A glycine, the one residue with no side chain, sits in a loop of the target, a head-tail adaptor protein, between an arginine and a strand of hydrophobic residues. The binder directed at this site is a nanobody (VHH). All structures and binding outcomes described here come from computation, and none has been measured.

Target sequence: METIEVWRGQSTTDTDGNPIQGKPVRVGTFQAMVAPTSTTDQTEENASPQTIEYTIHIRGSQPTGIQATDLIKVRGILLPVKGKPQVWNNLHGRHIGDVITVGEREG

Starting nanobody: QLQLVESGGGLVQAGGSLRLSCTASGSTNYMGWFRQGPGKEREFVASIDWSDGTTYYVDSVKGRFTISRDNAKNTLYLQMNSLKSEDTAVYYCAASRGDGLSLRIHWGKGTRVTVSS

Modelled complex:
Amino acid sequence: METIEVWRGQSTTDTDGNPIQGKPVRVGTFQAMVAPTSTTDQTEENASPQTIEYTIHIRGSQPTGIQATDLIKVRGILLPVKGKPQVWNNLHGRHIGDVITVGEREG
Amino acid sequence: QLQLVESGGGLVQAGGSLRLSCTASGSTNYMGWFRQGPGKEREFVASIDWSDGTTYYVDSVKGRFTISRDNAKNTLYLQMNSLKSEDTAVYYCAASRGDGLSLRIHWGKGTRVTVSS
């Protein structure tokens, strides 16, 4: 388990009225299980990794509210959410956890 | 492109120390160390948040490794003390660009650390 932070972008304007993307702000923190998402074909040799991608598991009775447009700070690195956050409920519709994939933005 | 050059690896006896360095060719928002041991996936070791100086460590190295930085030289350090055979790995430097427009992670080519018993 480790602490992750949810950061959300802000839209602002400069003094000339031009829209700018403001700095993201922290909107929440959670205790999470952080696992690497294996995307590399196997080799035990000294090959450089292509990307960082993590699967983040957050258990709790309440949904996290993490959005597909959020950034997640994990281990000091700010990574965009990839795809749609997964919200898991039991058979009675009660929340049991969120599963979030984060990784480098595609160029 | 942001380039990262690691140094400081080598052969050391268990209980010994090494200091790794990683110099970035430009400013960064994040720098950290990962390692890949024989037959293992690359794993996180330590990082520092450039914005506020917060440090992060994987549990297995807490109390033994110290991450630090020199902003004037764009250089990240990893002081590795009380080394164990389990620390044997190629150590990779990772960084993101300081311009804030890209969250892509750049990697060095790695520096090998071998801890003999």

Residues are numbered sequentially along each chain, not by an antibody scheme. Every mutation is in the binder, and each variant is compared with the working design, the best so far, which is initially the starting nanobody.

How would S47Y change the binder's engagement with the target?

Prediction: It weakens engagement. The binder's Ser47 hydrogen-bonds to the backbone of target Arg75, whereas the tyrosine variant cannot be placed reliably. A plausible reading is that a bulky ring does not fit so close to the target's main chain.

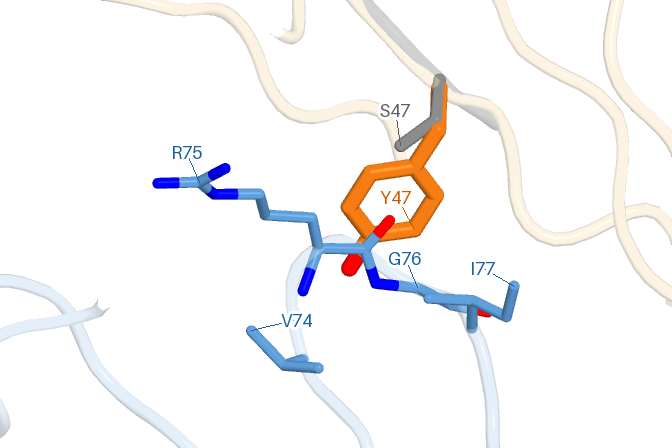
S47Y is overlaid on the earlier pose near target Arg75 and Gly76, with the old side chain gray, the new one orange and target residues blue. The close-ups each come from a single predicted structure, whose polar contacts are dashed; some don't hold up in repeat predictions, and the text doesn't count them.

Does R104I make the binder–target association less stable?

Prediction: Yes, the association becomes less stable. Binder Arg104 only grazes target Glu104, and the variant has no dependable docked structure. So slight a contact does not explain the loss.

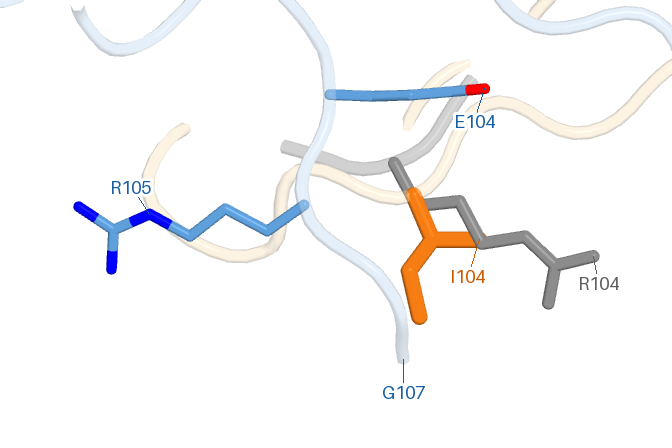
R104I is shown with target Glu104, Arg105 and Gly107.

Is the S47E variant a gain or a loss for binding?

Prediction: Seemingly a loss. The model finds no convincing arrangement for it. Glutamate is longer than serine and cannot donate a hydrogen bond as a hydroxyl can, so it probably makes a poor partner for the backbone of target Arg75.

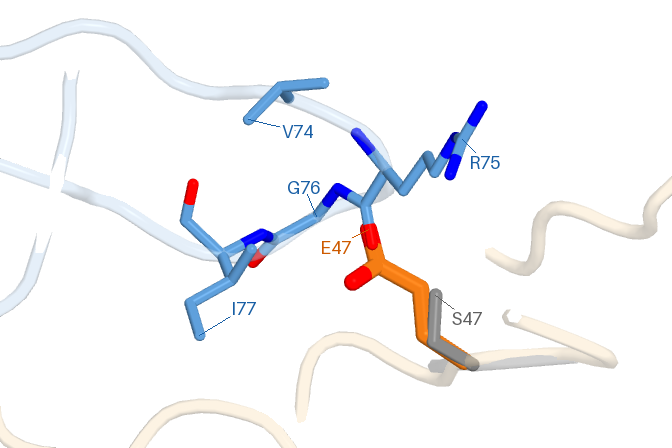
S47E is laid onto the earlier pose beside target Val74 through Ile77.

Is the I105W version a better binder than the working design?

Prediction: No, it is a poorer binder. Binder Ile105 nestles against target Ile52, Ile77 and Glu104, and its backbone hydrogen-bonds to that glutamate. The variant's position is uncertain, but tryptophan may be too large for the space, putting both the packing and the bond at risk.

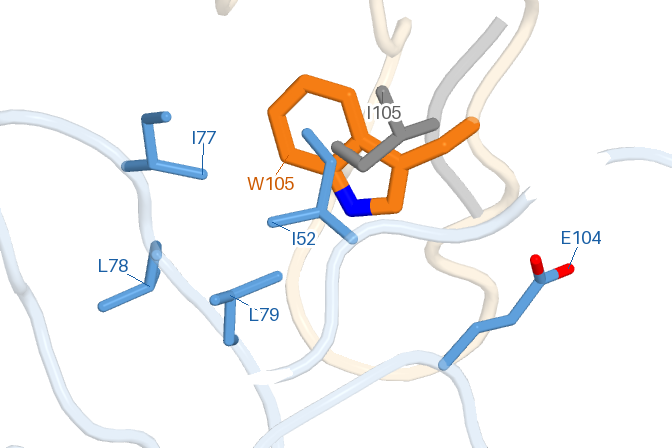
I105W appears among target Ile52, Ile77, Leu78, Leu79 and Glu104.

Would Y56L help or hurt the interaction with the target?

Prediction: It hurts. Binder Tyr56 lies against target Arg75 and Gly76, and no trustworthy pose emerges with leucine. A flat ring may cover this stretch of loop better than a branched side chain does.

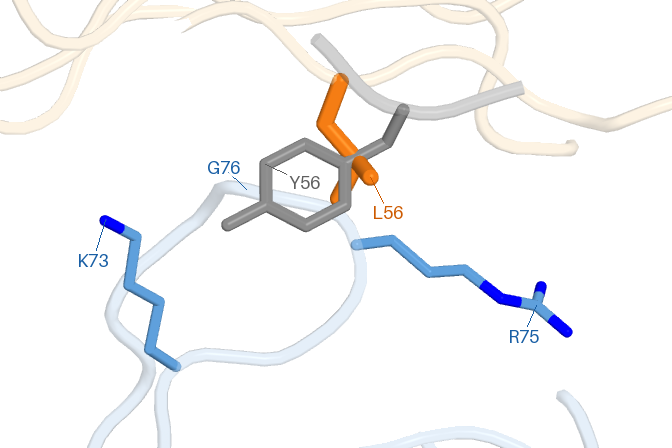
Y56L is shown beside target Lys73, Arg75 and Gly76.

How would Y30E alter engagement with the target?

Prediction: It weakens engagement. Binder Tyr30 rests on target Gly76 and Ile77, while the glutamate's contacts cannot be assigned with confidence. Bringing a charge to this largely nonpolar patch would likely cost hydration and offer little in return.

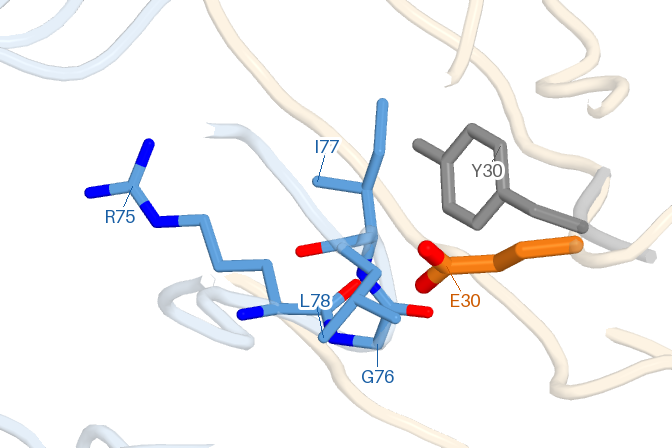
Y30E is superimposed on the earlier pose near target Gly76 and Ile77.

Does S47R make the complex less stable?

Prediction: Yes, stability falls. The serine that bonds to the backbone of target Arg75 is gone, and again the binder has no clear placement. Aromatic, negative and positive replacements all fare worse, which suggests that their shared bulk matters more than their charge.

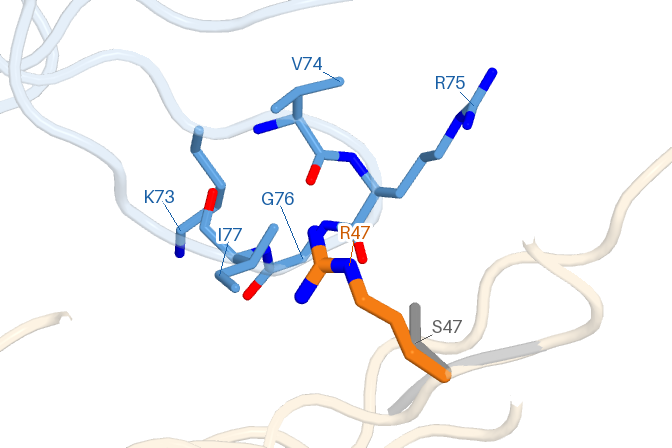
S47R is laid onto the earlier pose alongside target Lys73 through Ile77.

Does S96Q amount to a gain or a loss for binding?

Prediction: Seemingly a gain. Binder Ser96 makes no consistent contact, but Gln96 reaches target Ile77 and hydrogen-bonds to the backbone of Leu78, and the binder's pose shifts. The longer side chain apparently carries its amide across a gap that serine cannot span. S96Q joins the working design.

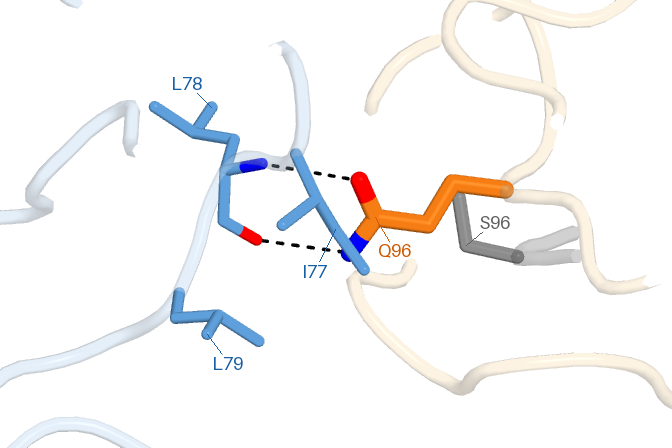
S96Q is shown with target Ile77, Leu78 and Leu79.

Does the D49M version bind better than the working design?

Prediction: No, they are on par. Binder Asp49 forms a salt bridge with target Lys73 and touches Gly76, but also sits near the target's negatively charged Glu5. Methionine keeps only the Gly76 contact, in a shifted pose. Losing an attraction and a repulsion together may even out, and Asp49 stays.

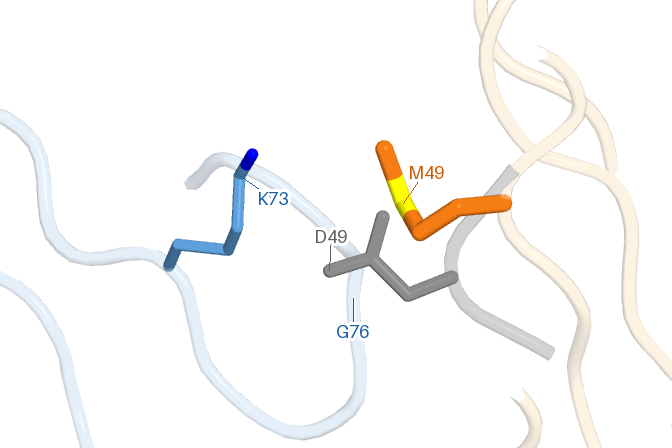
D49M appears next to target Lys73 and Gly76.

Would Y56T help or hurt the interaction?

Prediction: It hurts. Threonine still touches target Arg75, as tyrosine does in the working design, so the contact partner alone does not explain the result. Since leucine also falls short here, the broad face of the ring probably contributes something that smaller side chains lack.

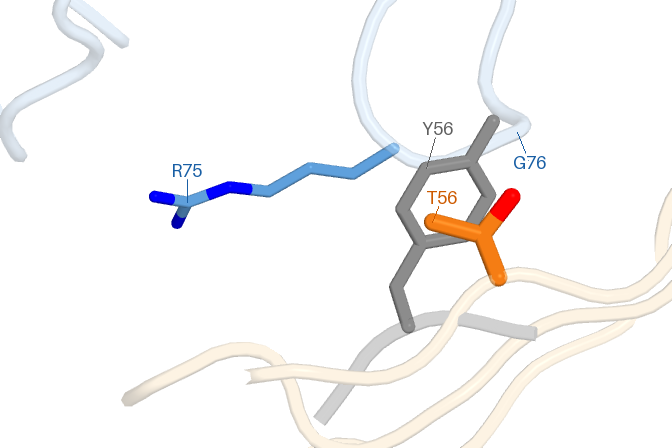
Y56T is shown against target Arg75 and Gly76.

What would R104Y do to the binder's engagement with the target?

Prediction: It leaves engagement about the same. Arginine and tyrosine both merely brush target Glu104. A positive charge therefore seems dispensable here, although the contacts do not reveal why tyrosine is tolerated and isoleucine, tried in the starting nanobody, is not. The working design keeps Arg104.

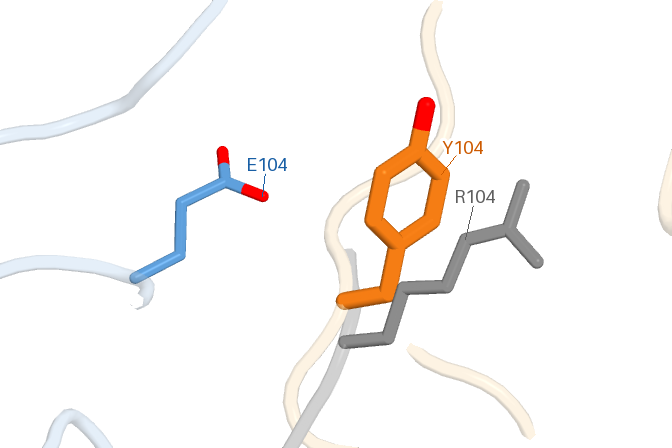
R104Y is drawn with target Glu104.

Does G98I make the association less stable?

Prediction: No, the association becomes more stable. Binder Gly98 has no lasting contact with the target, whereas isoleucine leans on target Leu78. The benefit likely comes from burying nonpolar surface that glycine has no side chain to cover. G98I is carried forward alongside S96Q.

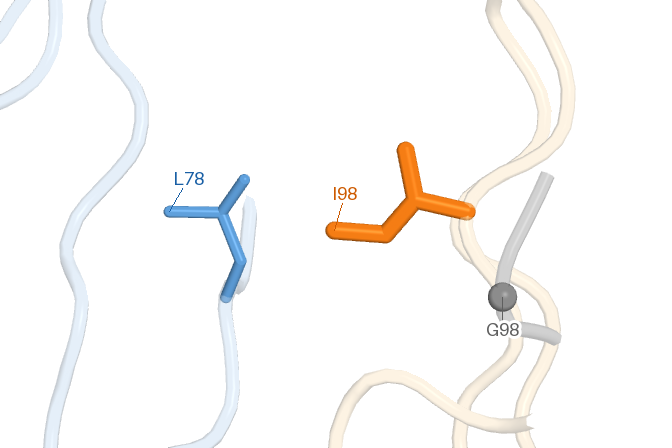
G98I is shown at target Leu78, with the old binder laid onto the new pose.

Is Y30L a gain or a loss for binding?

Prediction: Seemingly a gain. Leucine meets target Gly76 and Ile77, just as tyrosine does, but contacts rearrange elsewhere. Binder Phe34 now reaches target Ile77, binder Gln96 and Ile105 lose touch with it, and binder Asp49 leaves target Gly76. A smaller hydrophobic side chain may let the surfaces settle together more comfortably. Y30L enters the working design.

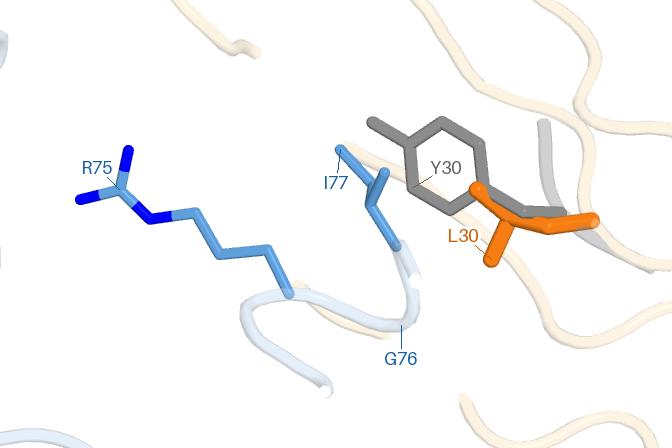
Y30L appears beside target Arg75, Gly76 and Ile77.

Is the Q96S version a better binder than the working design?

Prediction: No, it is a far poorer binder. Gln96 both presses against target Leu78 and hydrogen-bonds to its backbone, and serine does neither. The pose moves: binder Ile105 loses target Ile52, while binder Ser47 picks up target Ile77 and binder Asp49 regains target Gly76. This reversal suggests that the glutamine anchors the binder even with Leu30 and Ile98 present, and Gln96 is retained.

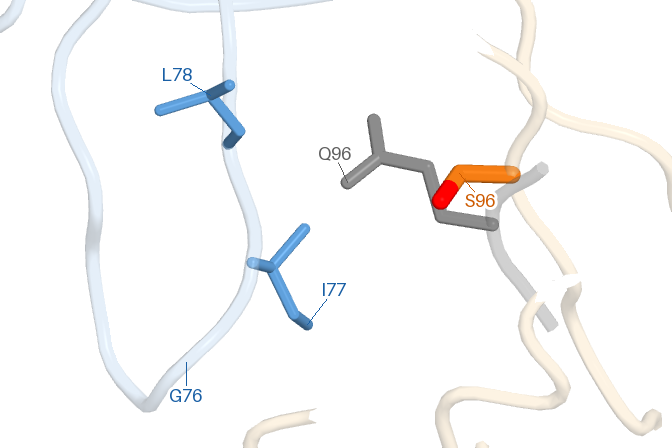
Q96S is shown with target Gly76, Ile77 and Leu78.

Would L103I help or hurt the interaction with the target?

Prediction: Neither, really. Binder Leu103 covers target Leu71, Leu78 and Pro80, and isoleucine keeps Leu78 and Pro80 while missing Leu71. This hydrophobic patch seems to accept either branching pattern. Leu103 remains in place.

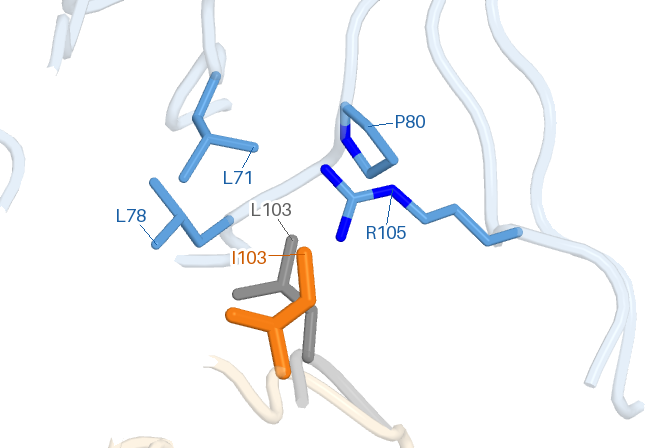
L103I is drawn near target Leu71, Leu78 and Pro80.

How would L30N change the binder's engagement with the target?

Prediction: It weakens engagement greatly. Asparagine still touches target Gly76 and even adds a hydrogen bond to its backbone, but it loses leucine's contact with target Ile77. The bond apparently cannot repay the lost hydrophobic packing, a reading that also fits the poor result with glutamate. Leu30 is kept.

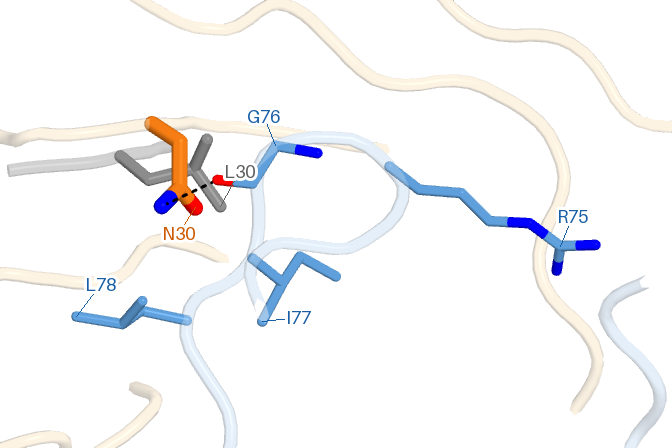
L30N is shown alongside target Arg75 through Leu78.

Which design comes out best overall?

The nanobody carrying Y30L, S96Q and G98I does. It is predicted to bind far better than the starting design, and its interface is modelled with moderate confidence.

Final nanobody: QLQLVESGGGLVQAGGSLRLSCTASGSTNLMGWFRQGPGKEREFVASIDWSDGTTYYVDSVKGRFTISRDNAKNTLYLQMNSLKSEDTAVYYCAAQRIDGLSLRIHWGKGTRVTVSS

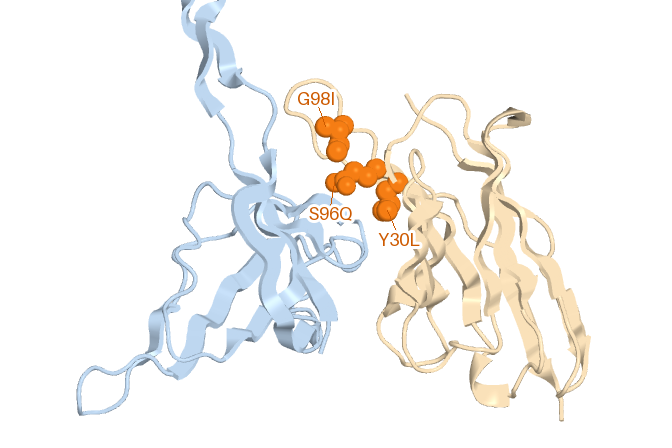
The whole final complex shows the target in pale blue and the binder in pale orange, with the side chains changed by Y30L, S96Q and G98I as orange spheres.

What does this target want from a binder?

The predictions favor hydrophobic cover for the target's Ile77–Pro80 strand, together with well-placed hydrogen bonds to its main chain. On the binder, that means leucine at position 30 against target Gly76 and Ile77, glutamine at 96 to reach the backbone of target Leu78, and isoleucine at 98 against that same leucine. At the target's Arg75–Gly76 loop, they favor a small serine at binder position 47 and a tyrosine ring at 56. Isoleucine suits position 105, next to target Ile52 and Glu104, and either leucine or isoleucine serves at 103. Binder Phe34, Arg42, Phe44 and Trp107 complete the modelled interface, though no variant tests them.

The predictions argue against bulky residues at 47, tryptophan at 105, glutamate or asparagine at 30, loss of the ring at 56, a short serine at 96 and isoleucine at 104. The charges at binder positions 49 and 104 appear replaceable, and an added hydrogen bond is not expected to help if, as at position 30, it comes at the cost of good nonpolar packing.